Scientist: The site I want to cover is awkward. Greasy residues, Phe68, Trp69, Leu88 and Leu89, sit among charges of both signs: Arg45, Arg87 and Arg91 on one side of the ledger, Asp19, Asp20, Glu47 and Glu65 on the other. A binder has to bury the first group without leaving the second unpaired. The target is a DUF4198 domain-containing protein from Halobacteria, possibly just one domain of it, and the binder is an antibody Fv with a heavy chain (HC) and a light chain (LC). Residues are counted straight along each chain, not by an antibody numbering scheme.
Target sequence: MLTTHIKVDRQLVLETDRDDATVGDTVTVRVRDDWNRPVEGATIRTERGEHRTDESGRCRLTFREPGFWTLVAVKPSTDRVAYEPGRLLLRVASGSSSPRVVR
Starting design, HC then LC: VH: QVQLQQSGPGLVKPSGTLSLTCAVSGASITSSALWSWVRQSPGRGLEWIGGIFLGGDAFYSPSLKSRVTMSVDQPKNQFSLHLTSVTAADTAVYYCARWDPNGDYWGQGTLVTVSS VL: DIQLTQSPSSLSVSVGDRVTITCRASQAIGLFLAWYQQKPGKAPKLLLYAADILQSGVPSRFSGSGSGTDFTLTISSLQPEDFATYYCQHDSRYLFFGGGTKVEIK

Structure prediction before any mutation:
Amino acid sequence: MLTTHIKVDRQLVLETDRDDATVGDTVTVRVRDDWNRPVEGATIRTERGEHRTDESGRCRLTFREPGFWTLVAVKPSTDRVAYEPGRLLLRVASGSSSPRVVR
Amino acid sequence: QVQLQQSGPGLVKPSGTLSLTCAVSGASITSSALWSWVRQSPGRGLEWIGGIFLGGDAFYSPSLKSRVTMSVDQPKNQFSLHLTSVTAADTAVYYCARWDPNGDYWGQGTLVTVSS
Amino acid sequence: DIQLTQSPSSLSVSVGDRVTITCRASQAIGLFLAWYQQKPGKAPKLLLYAADILQSGVPSRFSGSGSGTDFTLTISSLQPEDFATYYCQHDSRYLFFGGGTKVEIK
Repeated sequence: MLTTHIKVDRQLVLETDRDDATVGDTVTVRVRDDWNRPVEGATIRTERGEHRTDESGRCRLTFREPGFWTLVAVKPSTDRVAYEPGRLLLRVASGSSSPRVVR
Repeated sequence: QVQLQQSGPGLVKPSGTLSLTCAVSGASITSSALWSWVRQSPGRGLEWIGGIFLGGDAFYSPSLKSRVTMSVDQPKNQFSLHLTSVTAADTAVYYCARWDPNGDYWGQGTLVTVSS
Repeated sequence: DIQLTQSPSSLSVSVGDRVTITCRASQAIGLFLAWYQQKPGKAPKLLLYAADILQSGVPSRFSGSGSGTDFTLTISSLQPEDFATYYCQHDSRYLFFGGGTKVEIK
């Protein structure tokens, strides 16, 4: 009996909730595949650490230094799915902050 | 196919301004990539000068920051480098590049000589 | 400022040899180191990124390793087309290059 397993290729794609961020802002990063499905348990790597996506394919990042940050998303392949790494550039500006008054 | 075509003078006088332009064909200048300049001299190897995102956010090498500016001309699909107060140490082959974490594209290189 | 120091600066090697090139960063840079190949008169070509991820279309004889400050590029069995200069690059927040390693025929 001949049995074959064909892996499905999934290209990881990173998206953010904003085009630009400022130091100290919280940025939501979403990882999806190239079929627009969220990818849970993907690891997002930055120069300063690693983060994991939740069941909606999201995680929240805060950056403490200005510059363009390279984000890399990876997920270990399984018997059925080969995950191709994704990359994104995020621009983080130096900024100023003002006190906020909640009324 | 994406192509980057460089233009600009190959000879610049000392204390003058080095100006180069990179015309992009086969794709539009996008906000997701860093539109960069890199130079190379025989003794120093590759040196990143800086890069610019669509929208005007620019990031410059700290060693050159005081003398460099970059710009994007979106209607012409071009981006440009200006380096002021040049000396013989700025003689190099200059490359424009689209730096995208998924891959990069480079111009053909322009030798710029700083000489009287 | 982050400085990248490559060693050796040059190698004389034969086809079929295993080649190892190192890159050391002056500060920790996580996994954010890339490797480029450059042949005379041509623009550099990306080989690896994120320390060990092979760029699409690059032969599997190229591999990378390392994290933090110490990184290695390995060519498992050198081919004639691999004689070139190799550069490491830190590729987050800045794009700093190492000094290069020239790999030439013995």
How does the starting design meet the site?

Colleague: Everything here, structures and binding changes alike, comes from a structure prediction model's view of the interface, and nothing has been measured in the lab. In that model, HC Leu34, Trp48, Phe53 and Phe59 gather around target Phe68. LC Arg93 forms salt bridges with target Glu47 and Glu65, and the side chain of LC Ser92 hydrogen-bonds to the backbone of target Thr70. One awkward spot is HC Asp57, which lies close to target Asp20, acid near acid.

Scientist: Take HC p.Ser32Lys / LC p.Phe32Met first, one mutation in each chain's first CDR loop. What happens?

Colleague: Computed binding goes up, and this variant becomes the working design. LC Met32 keeps every neighbor Phe32 had: target Arg45, Thr46, Glu47, Thr70 and Val72. HC Ser32 only grazed target Leu89, and Lys32 adds no more than a light touch on Leu88. These contacts don't explain the gain, and the two mutations can't be separated.

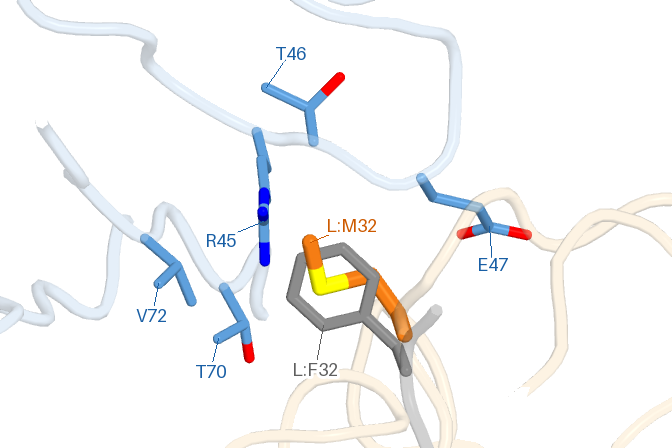
LC p.Phe32Met with target residues Arg45, Thr46, Glu47, Thr70 and Val72; the old side chain is gray, the new one orange and the target blue. Dashes in these pictures mark polar contacts in a single prediction; some don't hold up in repeat predictions, and the text doesn't count them.

Scientist: Next is HC p.Phe59Tyr, in the second heavy-chain CDR. It adds one hydroxyl to a ring lying against target Gly67, Phe68 and Arg91.

Colleague: Predicted affinity is essentially unchanged, so the working design stays as it was. Tyr59 keeps Arg91 but loses Gly67 and Phe68, while neighboring HC Asp57 now touches Arg91. Perhaps that new contact offsets the lost greasy ones.

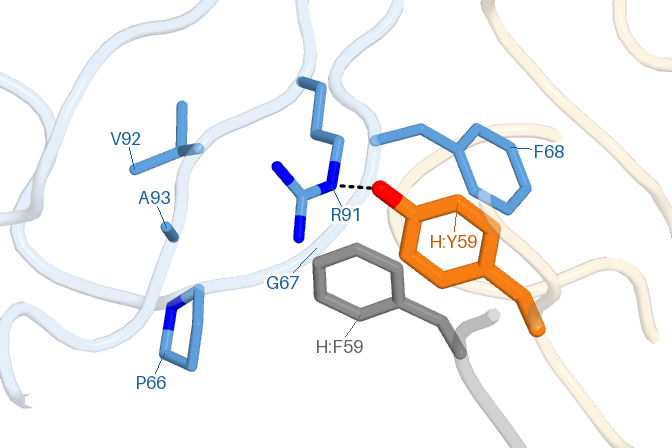
HC p.Phe59Tyr beside target residues Pro66, Gly67, Phe68, Arg91, Val92 and Ala93.

Scientist: And HC p.Gly56Tyr? Glycine has no side chain, and the model shows no lasting contact with the target there.

Colleague: This variant is a better predicted binder and becomes the new working design. Tyr56 reaches target Asp19, Asp20 and Arg91. LC His90 loses its contact with target Glu47, but that doesn't cancel the gain. The likely reason is size: an aromatic side chain now fills space that glycine left empty.

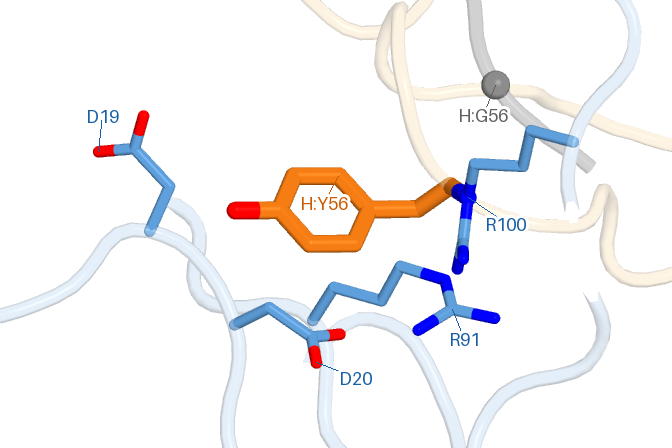
HC p.Gly56Tyr with target residues Asp19, Asp20, Arg91 and Arg100.

Scientist: On the light chain, LC p.Asp91Glu lengthens an acid in the third CDR. Its backbone hydrogen-bonds to target Thr70.

Colleague: The calculation sees no real difference, and the mutation isn't carried forward. The backbone bond survives, the longer acid forms a salt bridge with target Arg87, and LC His90 touches Glu47 again. A new charge pair on the surface may bring little net benefit, since both partners must give up water to form it.

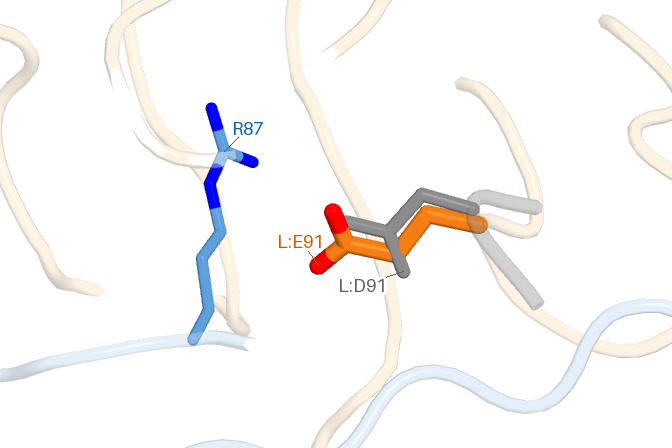
LC p.Asp91Glu with target residue Arg87.

Scientist: If an aromatic ring suits HC position 56, what about a bigger one, HC p.Tyr56Trp?

Colleague: It is disfavored by the calculation, so Tyr56 stays. Trp56 leaves Asp19, Asp20 and Arg91 for target Arg100 and Arg103, with a backbone-to-backbone hydrogen bond to Val101. Elsewhere, HC Trp48 loses Phe68 and HC Phe59 loses Val92. The larger ring probably doesn't fit where tyrosine did, and the surrounding contacts shift with it.

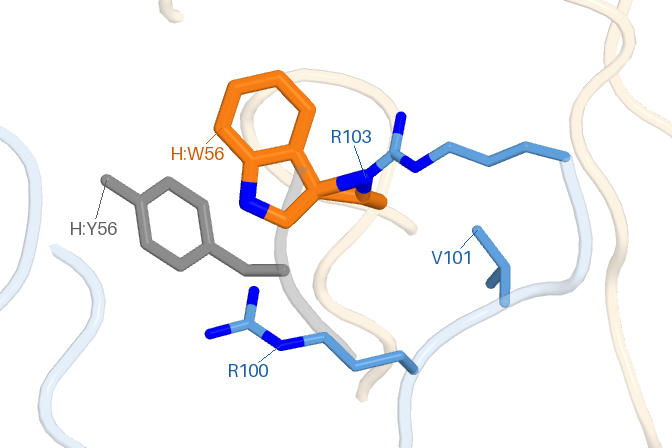
HC p.Tyr56Trp, with the old binder laid onto the new pose, beside target residues Arg100, Val101 and Arg103.

Scientist: LC p.Ser92Lys puts a positive charge near target Glu47 and Glu65. Does it pay?

Colleague: Predicted affinity falls sharply, and the mutation is dropped. Lys92 does form salt bridges with both glutamates, and it touches Trp69. But the serine side chain's hydrogen bond to the Thr70 backbone is gone, and HC Trp48 loses Phe68. LC Arg93 already serves those glutamates, so the extra charge may add little to offset the loss of a small polar group.

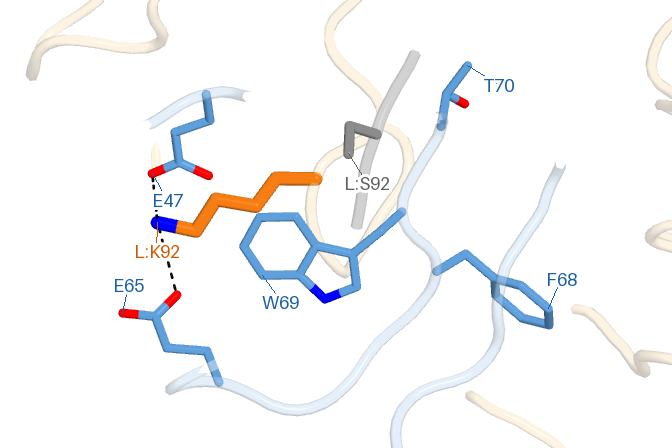
LC p.Ser92Lys with target residues Glu47, Glu65, Phe68, Trp69 and Thr70.

Scientist: Then the opposite charge at the same place, with a trimmed side chain in the first light-chain CDR: LC p.Leu31Val / LC p.Ser92Asp.

Colleague: That scores below the working design in the calculation, which is left unchanged. Asp92 keeps the side-chain bond to the Thr70 backbone and touches Trp69, but its negative charge sits close to target Glu47. Val31 barely reaches Arg45, which Leu31 had covered. Repulsion at Glu47 and the shorter side chain could each contribute, and this variant can't divide the blame.

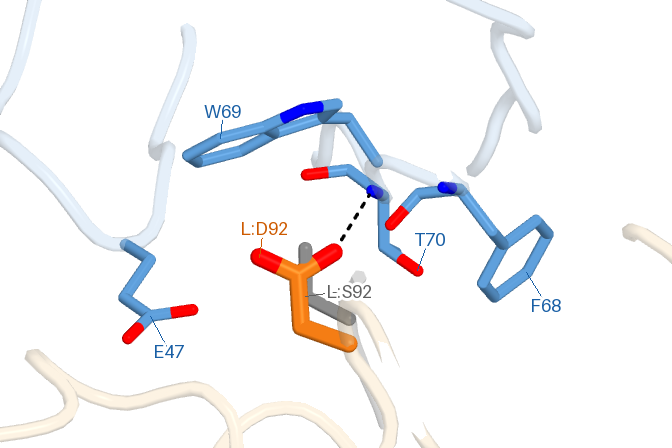
LC p.Ser92Asp with target residues Glu47, Phe68, Trp69 and Thr70.

Scientist: Now three in the heavy chain: HC p.Gly55Tyr / HC p.Phe59Arg / HC p.Gly103Ser. Positions 55 and 59 are in the second CDR, 103 in the third.

Colleague: A poorer predicted binder, so none of the three is kept. Tyr55 only brushes target Asp19, and Ser103 loses a faint touch on Arg87. The largest change is at 59: Phe59 lay against Gly67, Phe68, Arg91, Val92 and Ala93, whereas Arg59 holds Gly67 and Phe68, adds Pro66 and loses the rest. Swapping a greasy ring for a positive charge near target Arg91 is a plausible cost, though not an isolated one.

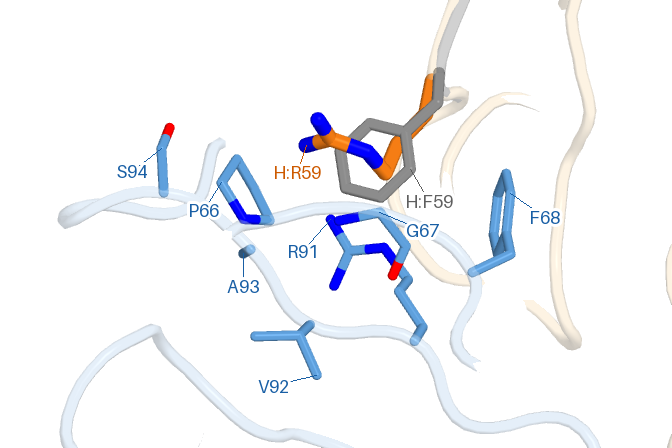
HC p.Phe59Arg beside target residues Pro66, Gly67, Phe68, Arg91, Val92, Ala93 and Ser94.

Scientist: What about HC p.Lys32Arg / HC p.Pro101Ala / LC p.Asp91His? In the current model, Lys32 has a salt bridge with target Asp19.

Colleague: Computed binding goes up, and all three mutations enter the working design. Arg32 keeps the Asp19 salt bridge, hydrogen-bonds to Thr16 and to the backbone of Leu89, and lies along Leu88. Ala101 gives up proline's contact with Arg87 but keeps its backbone hydrogen bond there. His91 keeps its backbone bond to Thr70 and adds a side-chain one. Arginine's extra hydrogen-bonding capacity may help, but the three arrive together and share the credit.

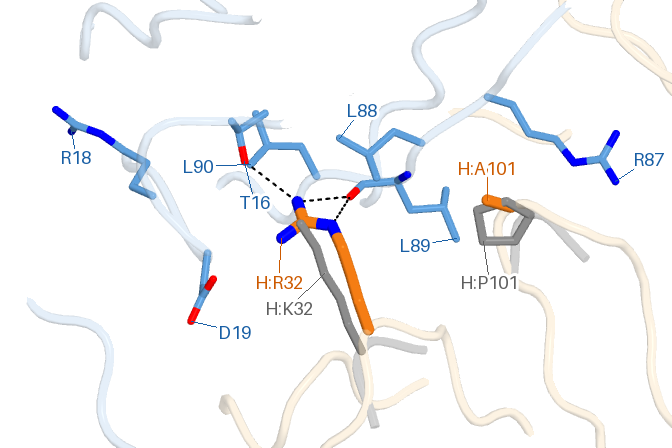
HC p.Lys32Arg and HC p.Pro101Ala with target residues Thr16, Arg18, Asp19, Arg87, Leu88, Leu89 and Leu90.

Scientist: Does that histidine matter by itself? LC p.His91Gln keeps a polar side chain but removes the ring.

Colleague: Predicted affinity holds about level, and His91 stays. Gln91 loses the side-chain hydrogen bond and contact with target Thr70, but the backbone bond remains. That backbone bond may be what counts most here.

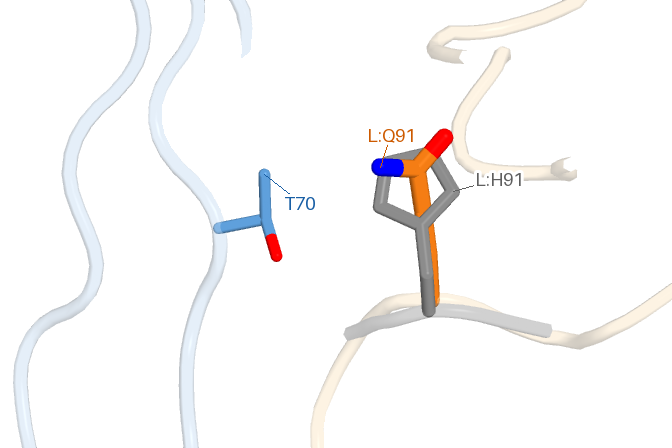
LC p.His91Gln with target residue Thr70.

Scientist: Another trio: HC p.Gly103Ala / LC p.Ala50Pro / LC p.His90Leu. His90 currently hydrogen-bonds to target Glu47.

Colleague: Computed binding goes down, and the working design stands. Leu90 can't make that hydrogen bond and hardly meets Glu47. Pro50 still touches target Val72, as Ala50 did, and Ala103 loses only a faint touch on Arg87. The clearest direct loss is a polar partner for an acid, but the three mutations aren't separated.

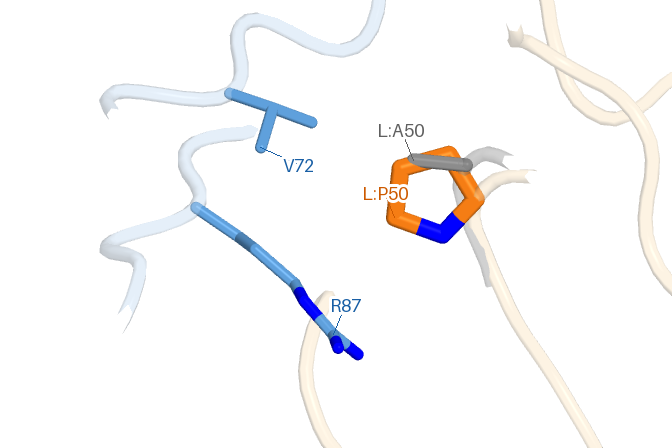
LC p.Ala50Pro with target residues Val72 and Arg87.

Scientist: Three in the light chain, then: LC p.Ala28Trp / LC p.Tyr49Glu / LC p.Ser92Thr. Tyr49 lies against target Val72 and Arg87, and the backbone of Ala28 hydrogen-bonds to target Arg48.

Colleague: This one scores far below the working design in the calculation, and nothing is carried forward. Trp28 loses the backbone bond to Arg48. Glu49 gains a salt bridge with Arg87 but leaves Val72, and LC Met32 loses Thr70 and Val72. Thr92 still bonds through its side chain to the Thr70 backbone, so losing that bond can't be the cause. Bulk at 28 or charge at 49 may be, but the variant doesn't tell us which.

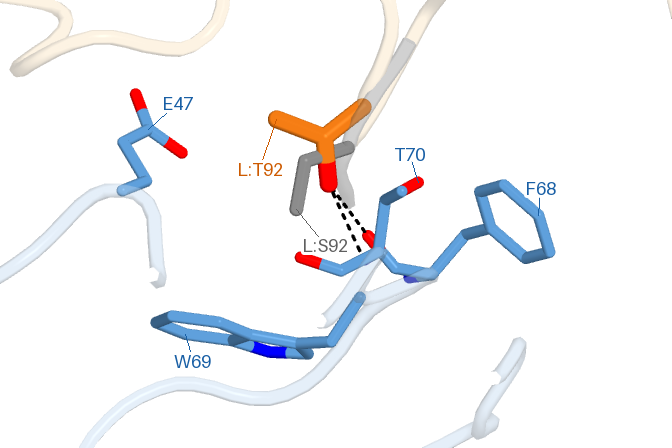
LC p.Ser92Thr with target residues Glu47, Phe68, Trp69 and Thr70.

Scientist: Could the positive charge move along the light chain? LC p.Ile29Arg / LC p.Arg93Met adds it at one position and removes it at another.

Colleague: The calculation disfavors the exchange, so Ile29 and Arg93 remain. Arg29 does pair with target Glu47 and Glu65. Met93, however, has neither those salt bridges nor the backbone-to-backbone hydrogen bond with Phe68, and touches Pro66 and Gly67 instead. Pairing the glutamates from a different position apparently doesn't replace all that Arg93 does, though the two changes were made together.

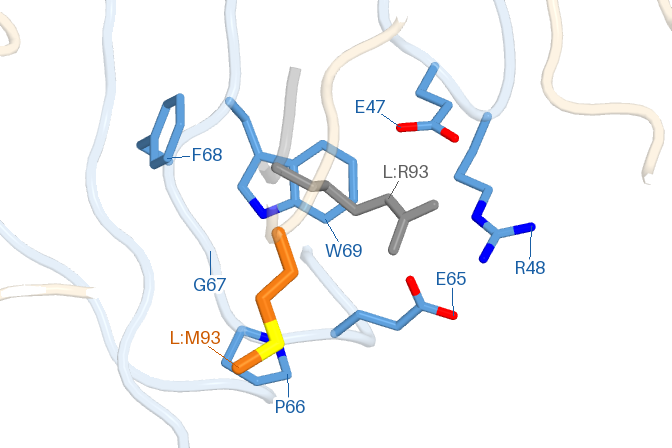
LC p.Arg93Met with target residues Glu47, Arg48, Glu65, Pro66, Gly67, Phe68 and Trp69.

Scientist: Back to the second heavy-chain CDR, with HC p.Ile52Val / HC p.Tyr56Leu. Is the ring at 56 essential?

Colleague: Not according to this prediction: the variant comes out about even, and the working design is kept. Leu56 holds Asp20 and Arg91 but gives up Asp19, Ser98 and Pro99. Val52 grazes Phe68 just as Ile52 did. A mid-sized greasy side chain may cover enough of the surface.

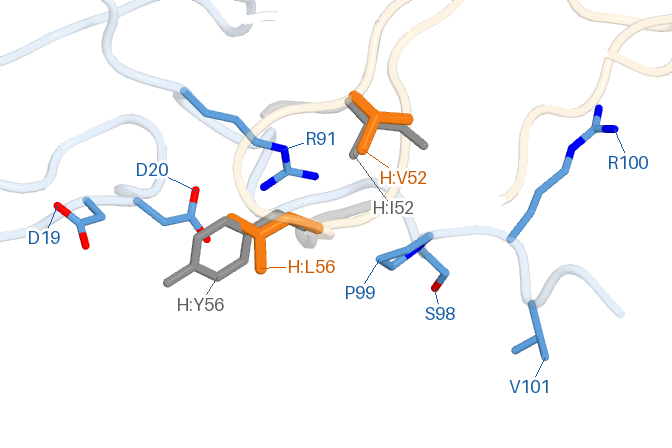
HC p.Tyr56Leu and HC p.Ile52Val with target residues Asp19, Asp20, Arg91, Ser98, Pro99, Arg100 and Val101.

Scientist: HC p.Arg32Tyr tests the arginine alone, trading charge for an aromatic ring.

Colleague: It is a poorer predicted binder, so Arg32 stays. Tyr32 still touches Leu88 and Leu89 and bonds to the Leu89 backbone. What disappears is the hydrogen bond to Thr16 and the salt bridge with Asp19, which suggests that the positive charge matters here.

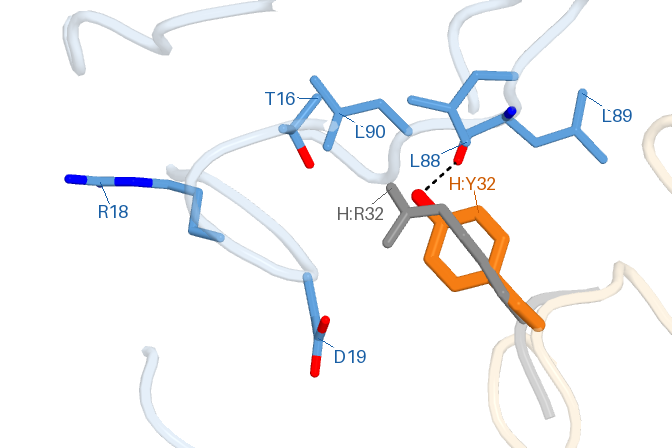
HC p.Arg32Tyr with target residues Thr16, Arg18, Asp19, Leu88, Leu89 and Leu90.

Scientist: And HC p.Arg32Ser / HC p.Tyr56Thr / HC p.Ala58Tyr, which shrinks two side chains and enlarges a third?

Colleague: Predicted affinity falls, and the working design is unchanged. Ser32 merely grazes Leu89, Thr56 has no lasting contact with the target, and Tyr58 finds none either. HC Asp57 gains a salt bridge with target Arg91, but that isn't enough. Two contact-making side chains have been cut short at once, so the loss can't be assigned to either.

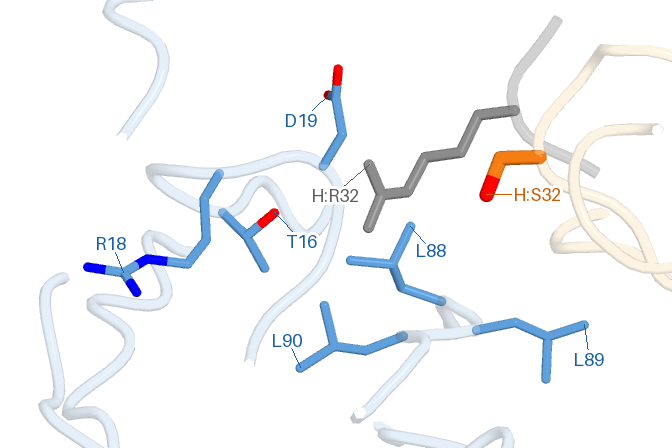
HC p.Arg32Ser with target residues Thr16, Arg18, Asp19, Leu88, Leu89 and Leu90.

Scientist: Where does that leave the best design?

Colleague: It is the working design with HC Arg32, Tyr56 and Ala101 and LC Met32 and His91, and it scores far above the starting design in the calculation.
Final design, HC then LC: VH: QVQLQQSGPGLVKPSGTLSLTCAVSGASITSRALWSWVRQSPGRGLEWIGGIFLGYDAFYSPSLKSRVTMSVDQPKNQFSLHLTSVTAADTAVYYCARWDANGDYWGQGTLVTVSS VL: DIQLTQSPSSLSVSVGDRVTITCRASQAIGLMLAWYQQKPGKAPKLLLYAADILQSGVPSRFSGSGSGTDFTLTISSLQPEDFATYYCQHHSRYLFFGGGTKVEIK

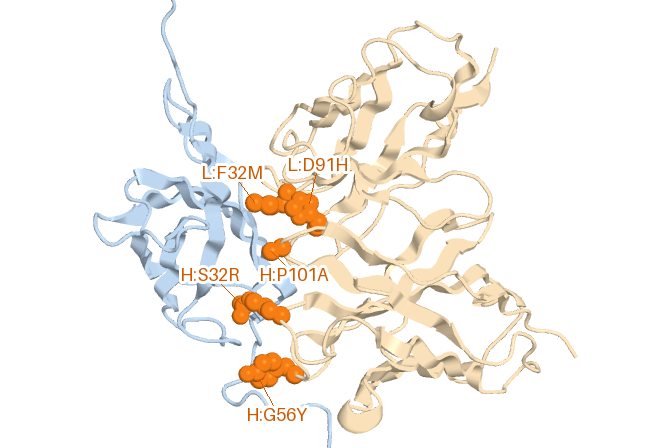
The whole final complex, with the target in pale blue, the binder in pale orange and the side chains that differ from the start as orange spheres.

Scientist: So what does this target want from a binder?

Colleague: The predictions favor a greasy heavy-chain center flanked by well-placed charge. HC Leu34, Trp48, Phe53 and Phe59 cover target Phe68. At 59, phenylalanine and tyrosine come out level, while arginine appears only in a losing combination. HC 32 favors arginine, facing Asp19, and tyrosine alone there costs predicted binding. HC 56 wants a side chain with reach: tyrosine improves on glycine, leucine looks equivalent alongside a mild change at 52, and tryptophan is too much.

On the light chain, the predictions favor keeping Arg93 against Glu47 and Glu65, and His90 near Glu47, though both were tested only in combinations. Ser92 is best left alone: lysine is strongly disfavored, and aspartate and threonine appear only in losing groups. Position 91 is forgiving, provided its backbone still meets Thr70. The thing to avoid is judging a mutation by its new salt bridge alone. Several variants gain one and still come out level or worse, often after losing contacts that were already in place.